# Mutating a minibinder against a Mycobacteriales thioesterase

Target thioesterase: MAGLANDGYAFTATVPVRWSDMDAFGHVNHARMVTLMEEARIEWLLSAGEEYQPLIKSAMIVHVDIRYQAQLRHDDSPLRIGMWIKGFRSVDFTIGYEIRAAGPAAQQTKPACVASTQMAVVDIEAHSLRRLTPTEKNYLRQWSRDAAPRSEGS

Starting binder: GLYPSRLTLDYKYGGKPSIKYEFPPLPSSKIEEMMKLAKELRIELKVDNVLFIFTPDDKDNKDDDYYKKKEKELKEIVKDTPGIKVKYKR

Computed backbone of the complex, before any changes:
């Protein structure tokens, strides 16, 4: 759970695609991809352990960006969605997503979709942004690909 | 059918979200399909507005006036349809 796996993802979710997710042409509805990403994101964040829950409960989506690189169909189900932290600032962090077919005939080496979500960190009672704590930043670094190399001991 | 290259969704803190869809230039035969897609998106994502952005082909010989005219024509077609906005990217 801590840090990146060998494939460079902090977490990989397996998400089934339903027939109701298809558009009239038999492809995964483009807007439904947002919902499928939400399923993957929630699975990761709920699995992250109790020490991470204050950060997770403080996060609110402010931006979604999806680039569609290949069409997906029902028989591409389930989807394999790899996630990591692309970066963070004082009051937000960004999750990266790579979405691949993982059905029986899947042979994709490239993601069908590449996406990101920007998550604002909020103080729920104050209804305002709040800063990430040093401890929360350390958590995000564990899941980041772009963490600075450690040239000194920890 | 219409196939976007990119979808962007912005959630204004305390406000209603907005959505942008990027496509290659829209042929006239696809305008009805775009209108149907916008209706479906507003319901599915619970947004008030969908912005469709069309990116001209880098290789065409058309000047800025051509795309300004195309944009104006498309805006006129969709002007009475709630929740649809269109733009040609330059």
């Amino acid at each position: 759970m801590a840090g990146l796996a060998n494939d460079g993802y902090a977490f990989t979710a397996t998400v089934p695609v339903r027939w109701s997710d298809m558009d009239a042409f038999g492809h995964v509805n483009h807007a439904r991809m947002v919902t499928l990403m939400e399923e993957a994101r929630i699975e990761w964040l709920l699995s992250a352990g109790e020490e991470y829950q204050p950060l997770i409960k403080s996060a609110m989506i402010v931006h979604v960006d999806i680039r569609y690189q290949a069409q997906l169909r029902h028989d591409d189900s389930p989807l394999r969605i790899g996630m990591w932290i692309k970066g963070f600032r004082s009051v937000d962090f960004t999750i990266g997503y790579e979405i691949r077919a993982a059905g029986p005939a899947a042979q994709q080496t490239k993601p069908a979709c590449v996406a990101s979500t920007q998550m604002a960190v909020v103080d729920i009672e104050a209804h305002s942004l709040r800063r990430l704590t040093p401890t929360e930043k350390n958590y995000l670094r564990q899941w980041s690909r772009d963490a600075a190399p450690r040239s000194e001991g920890s | 059918g219409l196939y976007p290259s990119r979808l962007t969704l912005d959630y204004k803190y305390g406000g209603k979200p907005s959505i942008k869809y990027e496509f290659p230039p829209l042929p006239s035969s696809k305008i009805e399909e775009m209108m149907k897609l916008a209706k479906e998106l507003r319901i599915e994502l619970k947004v008030d507005n969908v912005l469709f952005i069309f990116t001209p082909d880098d290789k065409d010989n058309k000047d800025d006036d051509y795309y300004k005219k195309k944009e104006k024509e498309l805006k006129e077609i969709v002007k009475d349809t709630p929740g649809i906005k269109v733009k040609y990217k330059r």

All structures and outcomes here are computed predictions, untested by experiment.

## Y3L + L9V + Y11R

With Y3L + L9V + Y11R in place, predicted binding is about the same as for the starting design, which we keep. Binder Leu3 still touches target Tyr68 and Gln71, but gives up His30 and the tyrosine's hydrogen bonds. Binder Val9 and Arg11 retain backbone hydrogen bonds to target Val64 and Val62, although contact with Ile61 goes. Such pairing needs no particular side chain, which may explain the tolerance.

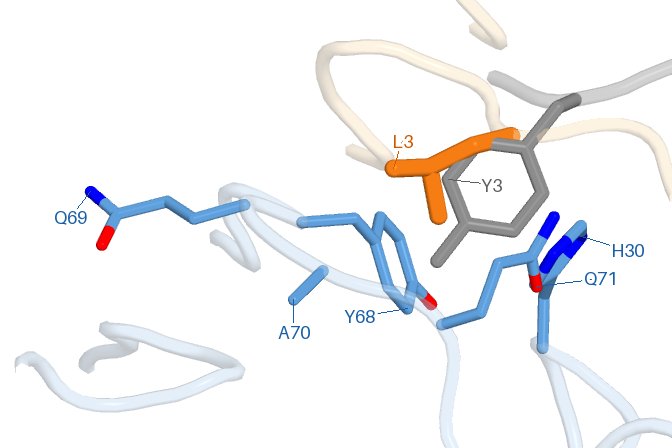
Y3L, with the old side chain gray, the new one orange, and target residues including His30, Tyr68 and Gln71 blue. Throughout, dashed lines are the polar contacts of just the one model drawn; the description keeps to bonds found in a majority of the models.

## Y13A

Our model suggests that Y13A enhances recognition of the target. In a binder loop, Tyr13 rests against target Val122, whereas alanine finds no lasting partner. Losing a contact does not explain the gain, but Y13A is carried forward.

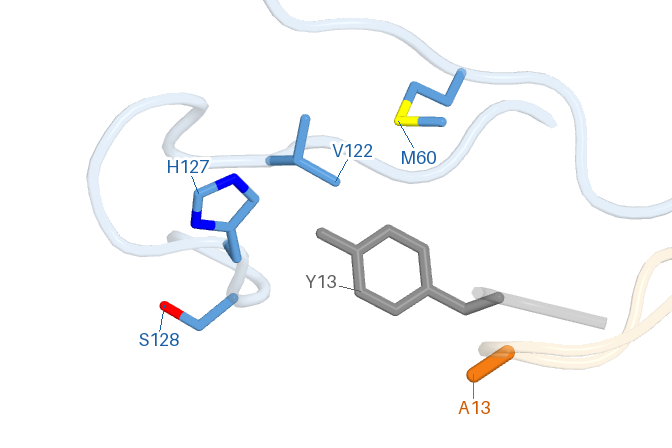
Y13A near target Met60 and Val122.

## L7Y + Y21Q + E40L

With L7Y + Y21Q + E40L, the modelled complex seems far more loosely bound than the best design so far. Beforehand, binder Leu7 lies against target Tyr68, binder Tyr21 contacts target His30, and binder Glu40 grazes target Asn29. The variant cannot be placed reliably, so crowding by the larger Tyr7 is only one possibility.

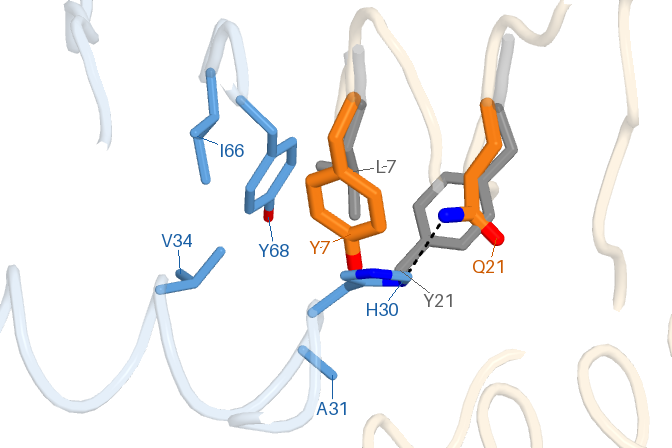
L7Y and Y21Q beside target His30, Ile66 and Tyr68.

## Y3R + P4E + Y11K

Predicted binding with Y3R + P4E + Y11K is far weaker. The binder loses three rings that touch the target: Tyr3 at His27 and Gln71, Pro4 at His30 and Tyr68, and Tyr11 at Ile61 and Val62. Charged replacements may suit these surfaces poorly, though their placement is uncertain.

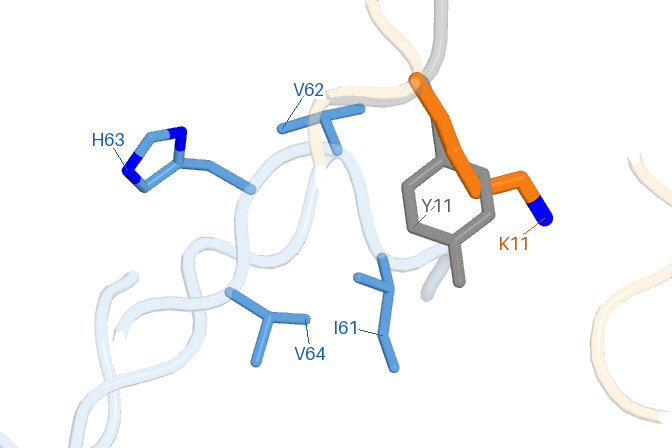
Y11K alongside target Ile61 through Val64.

## L7G + D10L

The model suggests that L7G + D10L greatly hinders recognition. Binder Leu7 pairs with the backbone of target Ile66, and binder Asp10 hydrogen-bonds to target His63. No dependable arrangement emerges after mutation. Glycine may loosen the strand, while leucine cannot supply a side-chain hydrogen bond.

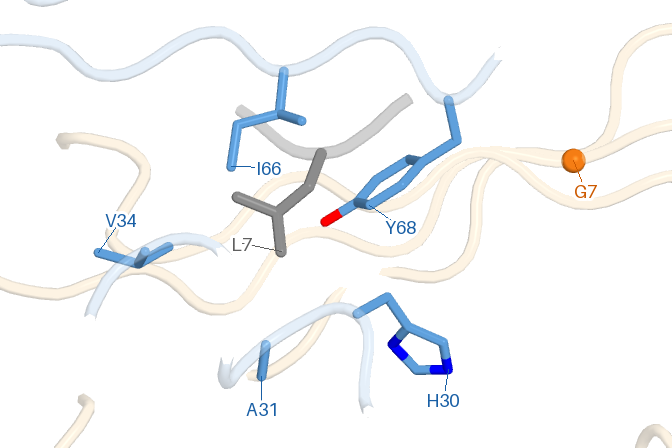
L7G overlaid on the earlier pose, near target Ile66 and Tyr68.

## L9I

With L9I, the computed complex seems just as tightly bound, and leucine stays. Binder Ile9 loses a backbone hydrogen bond to target His63 but preserves pairing and packing with Val64. Either aliphatic side chain appears to suit this nonpolar neighbour.

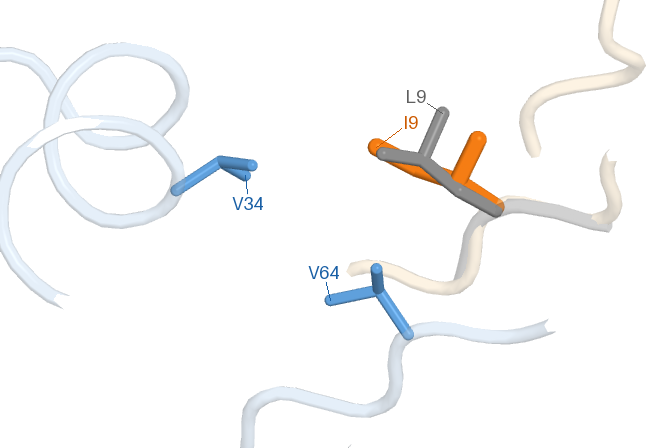
L9I beside target Val34 and Val64.

## L9E

With L9E in place, expected binding is weaker than for the best design so far. The binder sits differently, and its Glu9 keeps none of leucine's contacts with target His63 and Val64. The cost of burying a charge against valine is a likely cause.

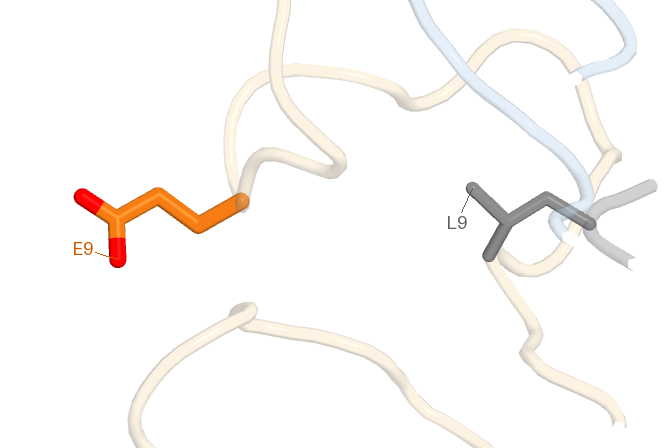
L9E, with the old binder superimposed on the new pose and no target residue close enough to draw.

## P4I + E44D

Our model suggests that P4I + E44D severely impairs recognition. Before mutation, binder Pro4 touches target His30 and Tyr68, while Glu44 on the binder helix forms a salt bridge with target Arg32. Aspartate keeps the charge with less reach, but without a trustworthy structure of this double mutant, that explanation remains a guess.

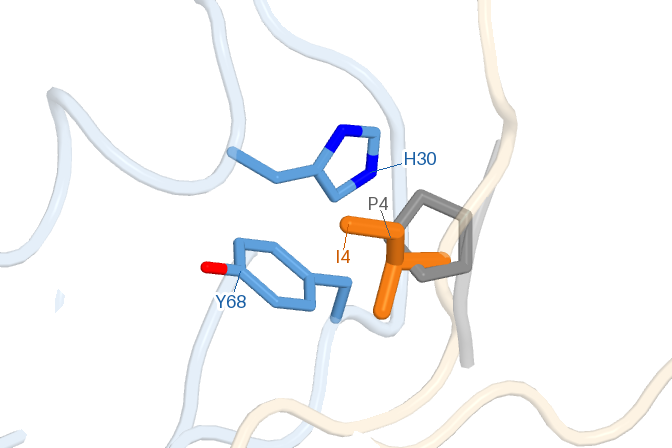
P4I near target His30 and Tyr68.

## R6F + L7F

With R6F + L7F, the predicted complex seems much looser. Binder Arg6 forms a salt bridge with target Asp65, despite lying against positively charged Arg67. Phenylalanine cannot form that bridge, and a ring replacing binder Leu7 may fit poorly against target Tyr68. The new contacts cannot be established.

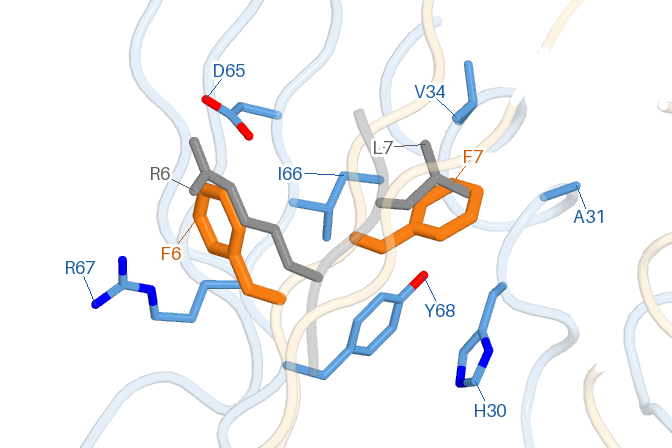
R6F and L7F beside target Asp65 through Tyr68.

## G1E + P4I

With G1E + P4I in place, computed binding is weaker. Binder residue 1 only skims the target, at Phe25 before and Gln71 after. Binder Ile4 merely brushes target Tyr68, where proline sat against both it and His30, and binder Tyr3 loses its packing against target Gln71. Proline's rigidity may help position this loop.

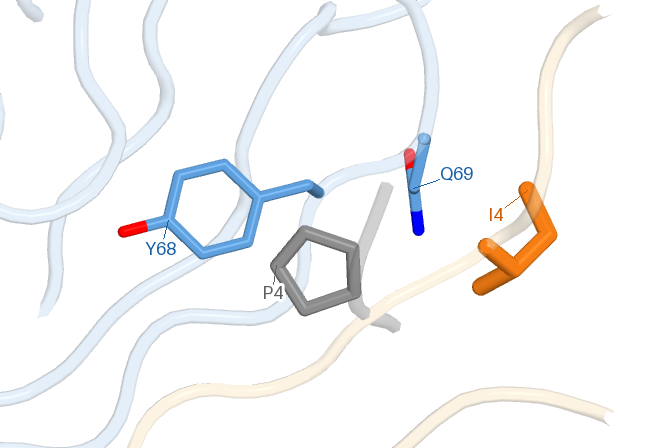
P4I near target Tyr68 and Gln69, with the old binder superimposed on the new pose.

## L2F + Y21F

The model suggests that L2F + Y21F improves recognition, and both mutations are kept. Binder Phe21 stays against target His30 without tyrosine's hydrogen bond, so the hydroxyl appears dispensable. Binder residue 2 loses its faint contact with that histidine, while binder Leu7 gains packing against target Ile66. Neither mutation can be credited separately.

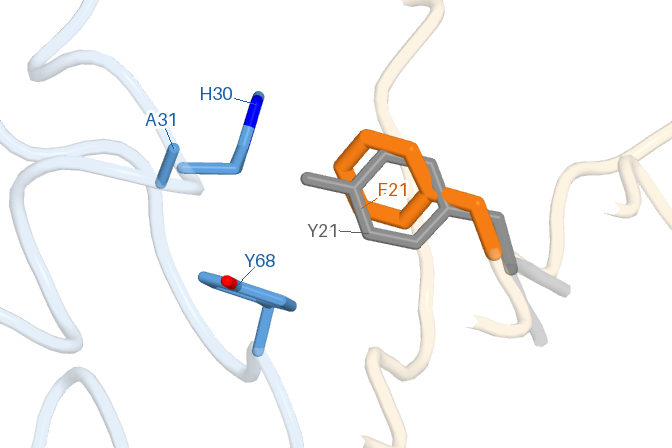
Y21F near target His30, Ala31 and Tyr68.

## P4I + E44V

With P4I + E44V, the modelled complex seems far more loosely bound. Binder Ile4 and Tyr3 lose packing as they do in G1E + P4I. Binder Val44 touches target Ala31 and Arg32 but cannot replace glutamate's salt bridge, which plausibly adds to the damage.

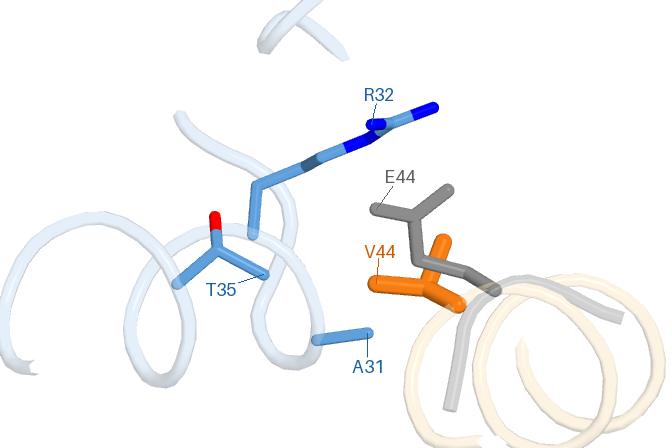
E44V beside target Ala31, Arg32 and Thr35.

## S5A + L9I + A13Y

With S5A + L9I + A13Y in place, predicted binding is stronger, making this the best design so far. Binder Ala5 and Ile9 maintain backbone pairing with target Tyr68 and Val64, though residue 9 leaves target Val34. Target His30 gains a backbone hydrogen bond with binder Phe2 and loses contact with binder Pro4. Restored Tyr13 on the binder, like the alanine, has no stable partner. These contacts offer no clear explanation.

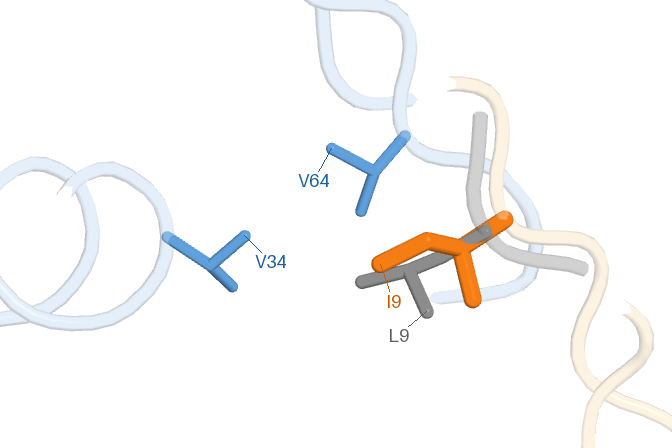
L9I with target Val34 and Val64.

## F23Y + E40D

Our model suggests that F23Y + E40D enhances recognition, so both are carried forward. Neither ring at binder position 23 steadily touches the target. Binder Glu40 grazes target Asp23 and Asn29, whereas aspartate grazes Asn29 and Ala31. Less repulsion from target Asp23 is conceivable, but the evidence is thin.

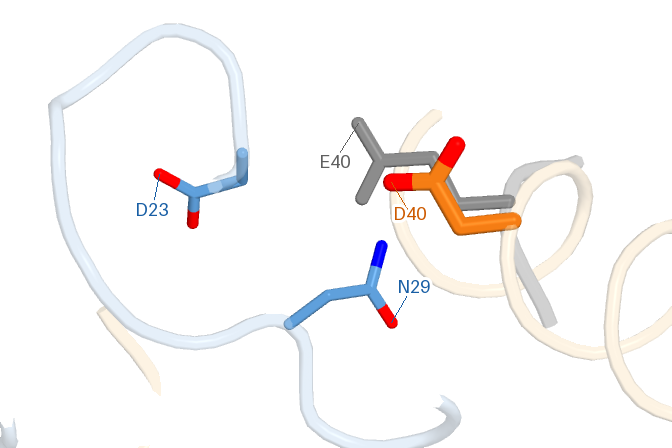
E40D near target Asp23 and Asn29.

## Y3H + I9F

With Y3H + I9F, the computed complex seems far more loosely bound. Binder His3 retains target Ala70 and Gln71 but loses His30 and Tyr68, the latter now touched by binder Ala5. Binder Phe9 keeps isoleucine's contacts. Lost aromatic packing or excess bulk at position 9 could be responsible.

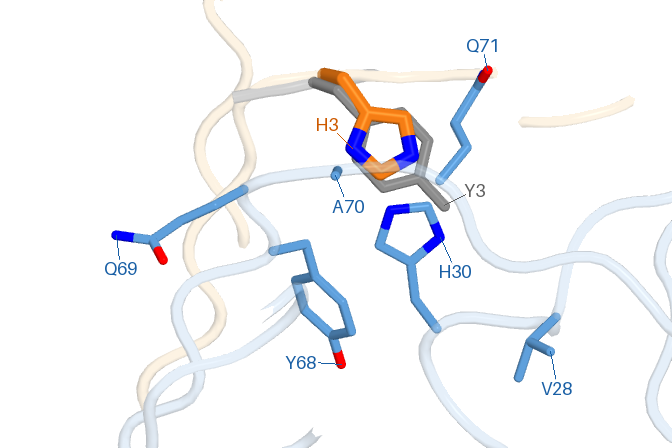
Y3H among target His30, Tyr68, Ala70 and Gln71.

## The resulting design

The best design overall carries L2F + S5A + L9I + Y21F + F23Y + E40D. Its interface is confidently modelled, and it is predicted to bind far better than the starting binder.

Final binder: GFYPARLTIDYKYGGKPSIKFEYPPLPSSKIEEMMKLAKDLRIELKVDNVLFIFTPDDKDNKDDDYYKKKEKELKEIVKDTPGIKVKYKR

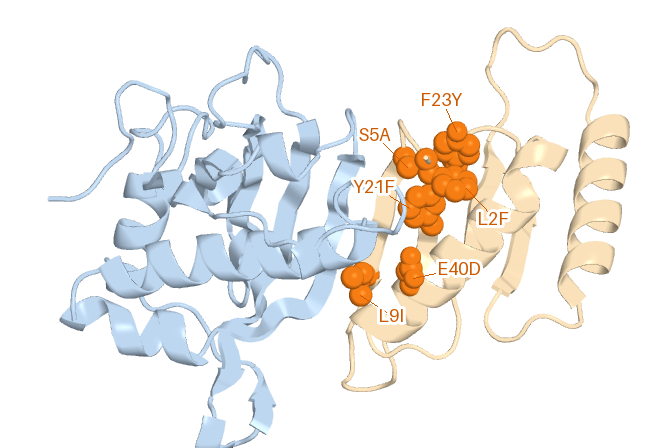
The final complex, with the target pale blue, the binder pale orange and side chains that differ from the start as orange spheres.

## What this target wants

The predictions favor backbone pairing of binder positions 5, 7, 9 and 11 with target Tyr68, Ile66, Val64 and Val62. Along this stretch they favor leucine at 7, an aliphatic residue at 9, and Arg6 opposite target Asp65.

Around it, the preferred binder keeps Tyr3 and Pro4 in the loop, an aromatic ring at 21 against target His30, and Glu44 reaching target Arg32. Its helix leucines 37, 41 and 45, never mutated, cover target His30, Ala31 and Val34.

The clearest thing to avoid is a negative charge at binder position 9. Replacing Pro4, Leu7 or Glu44 is also consistently disfavored, although that evidence comes only from combined mutations.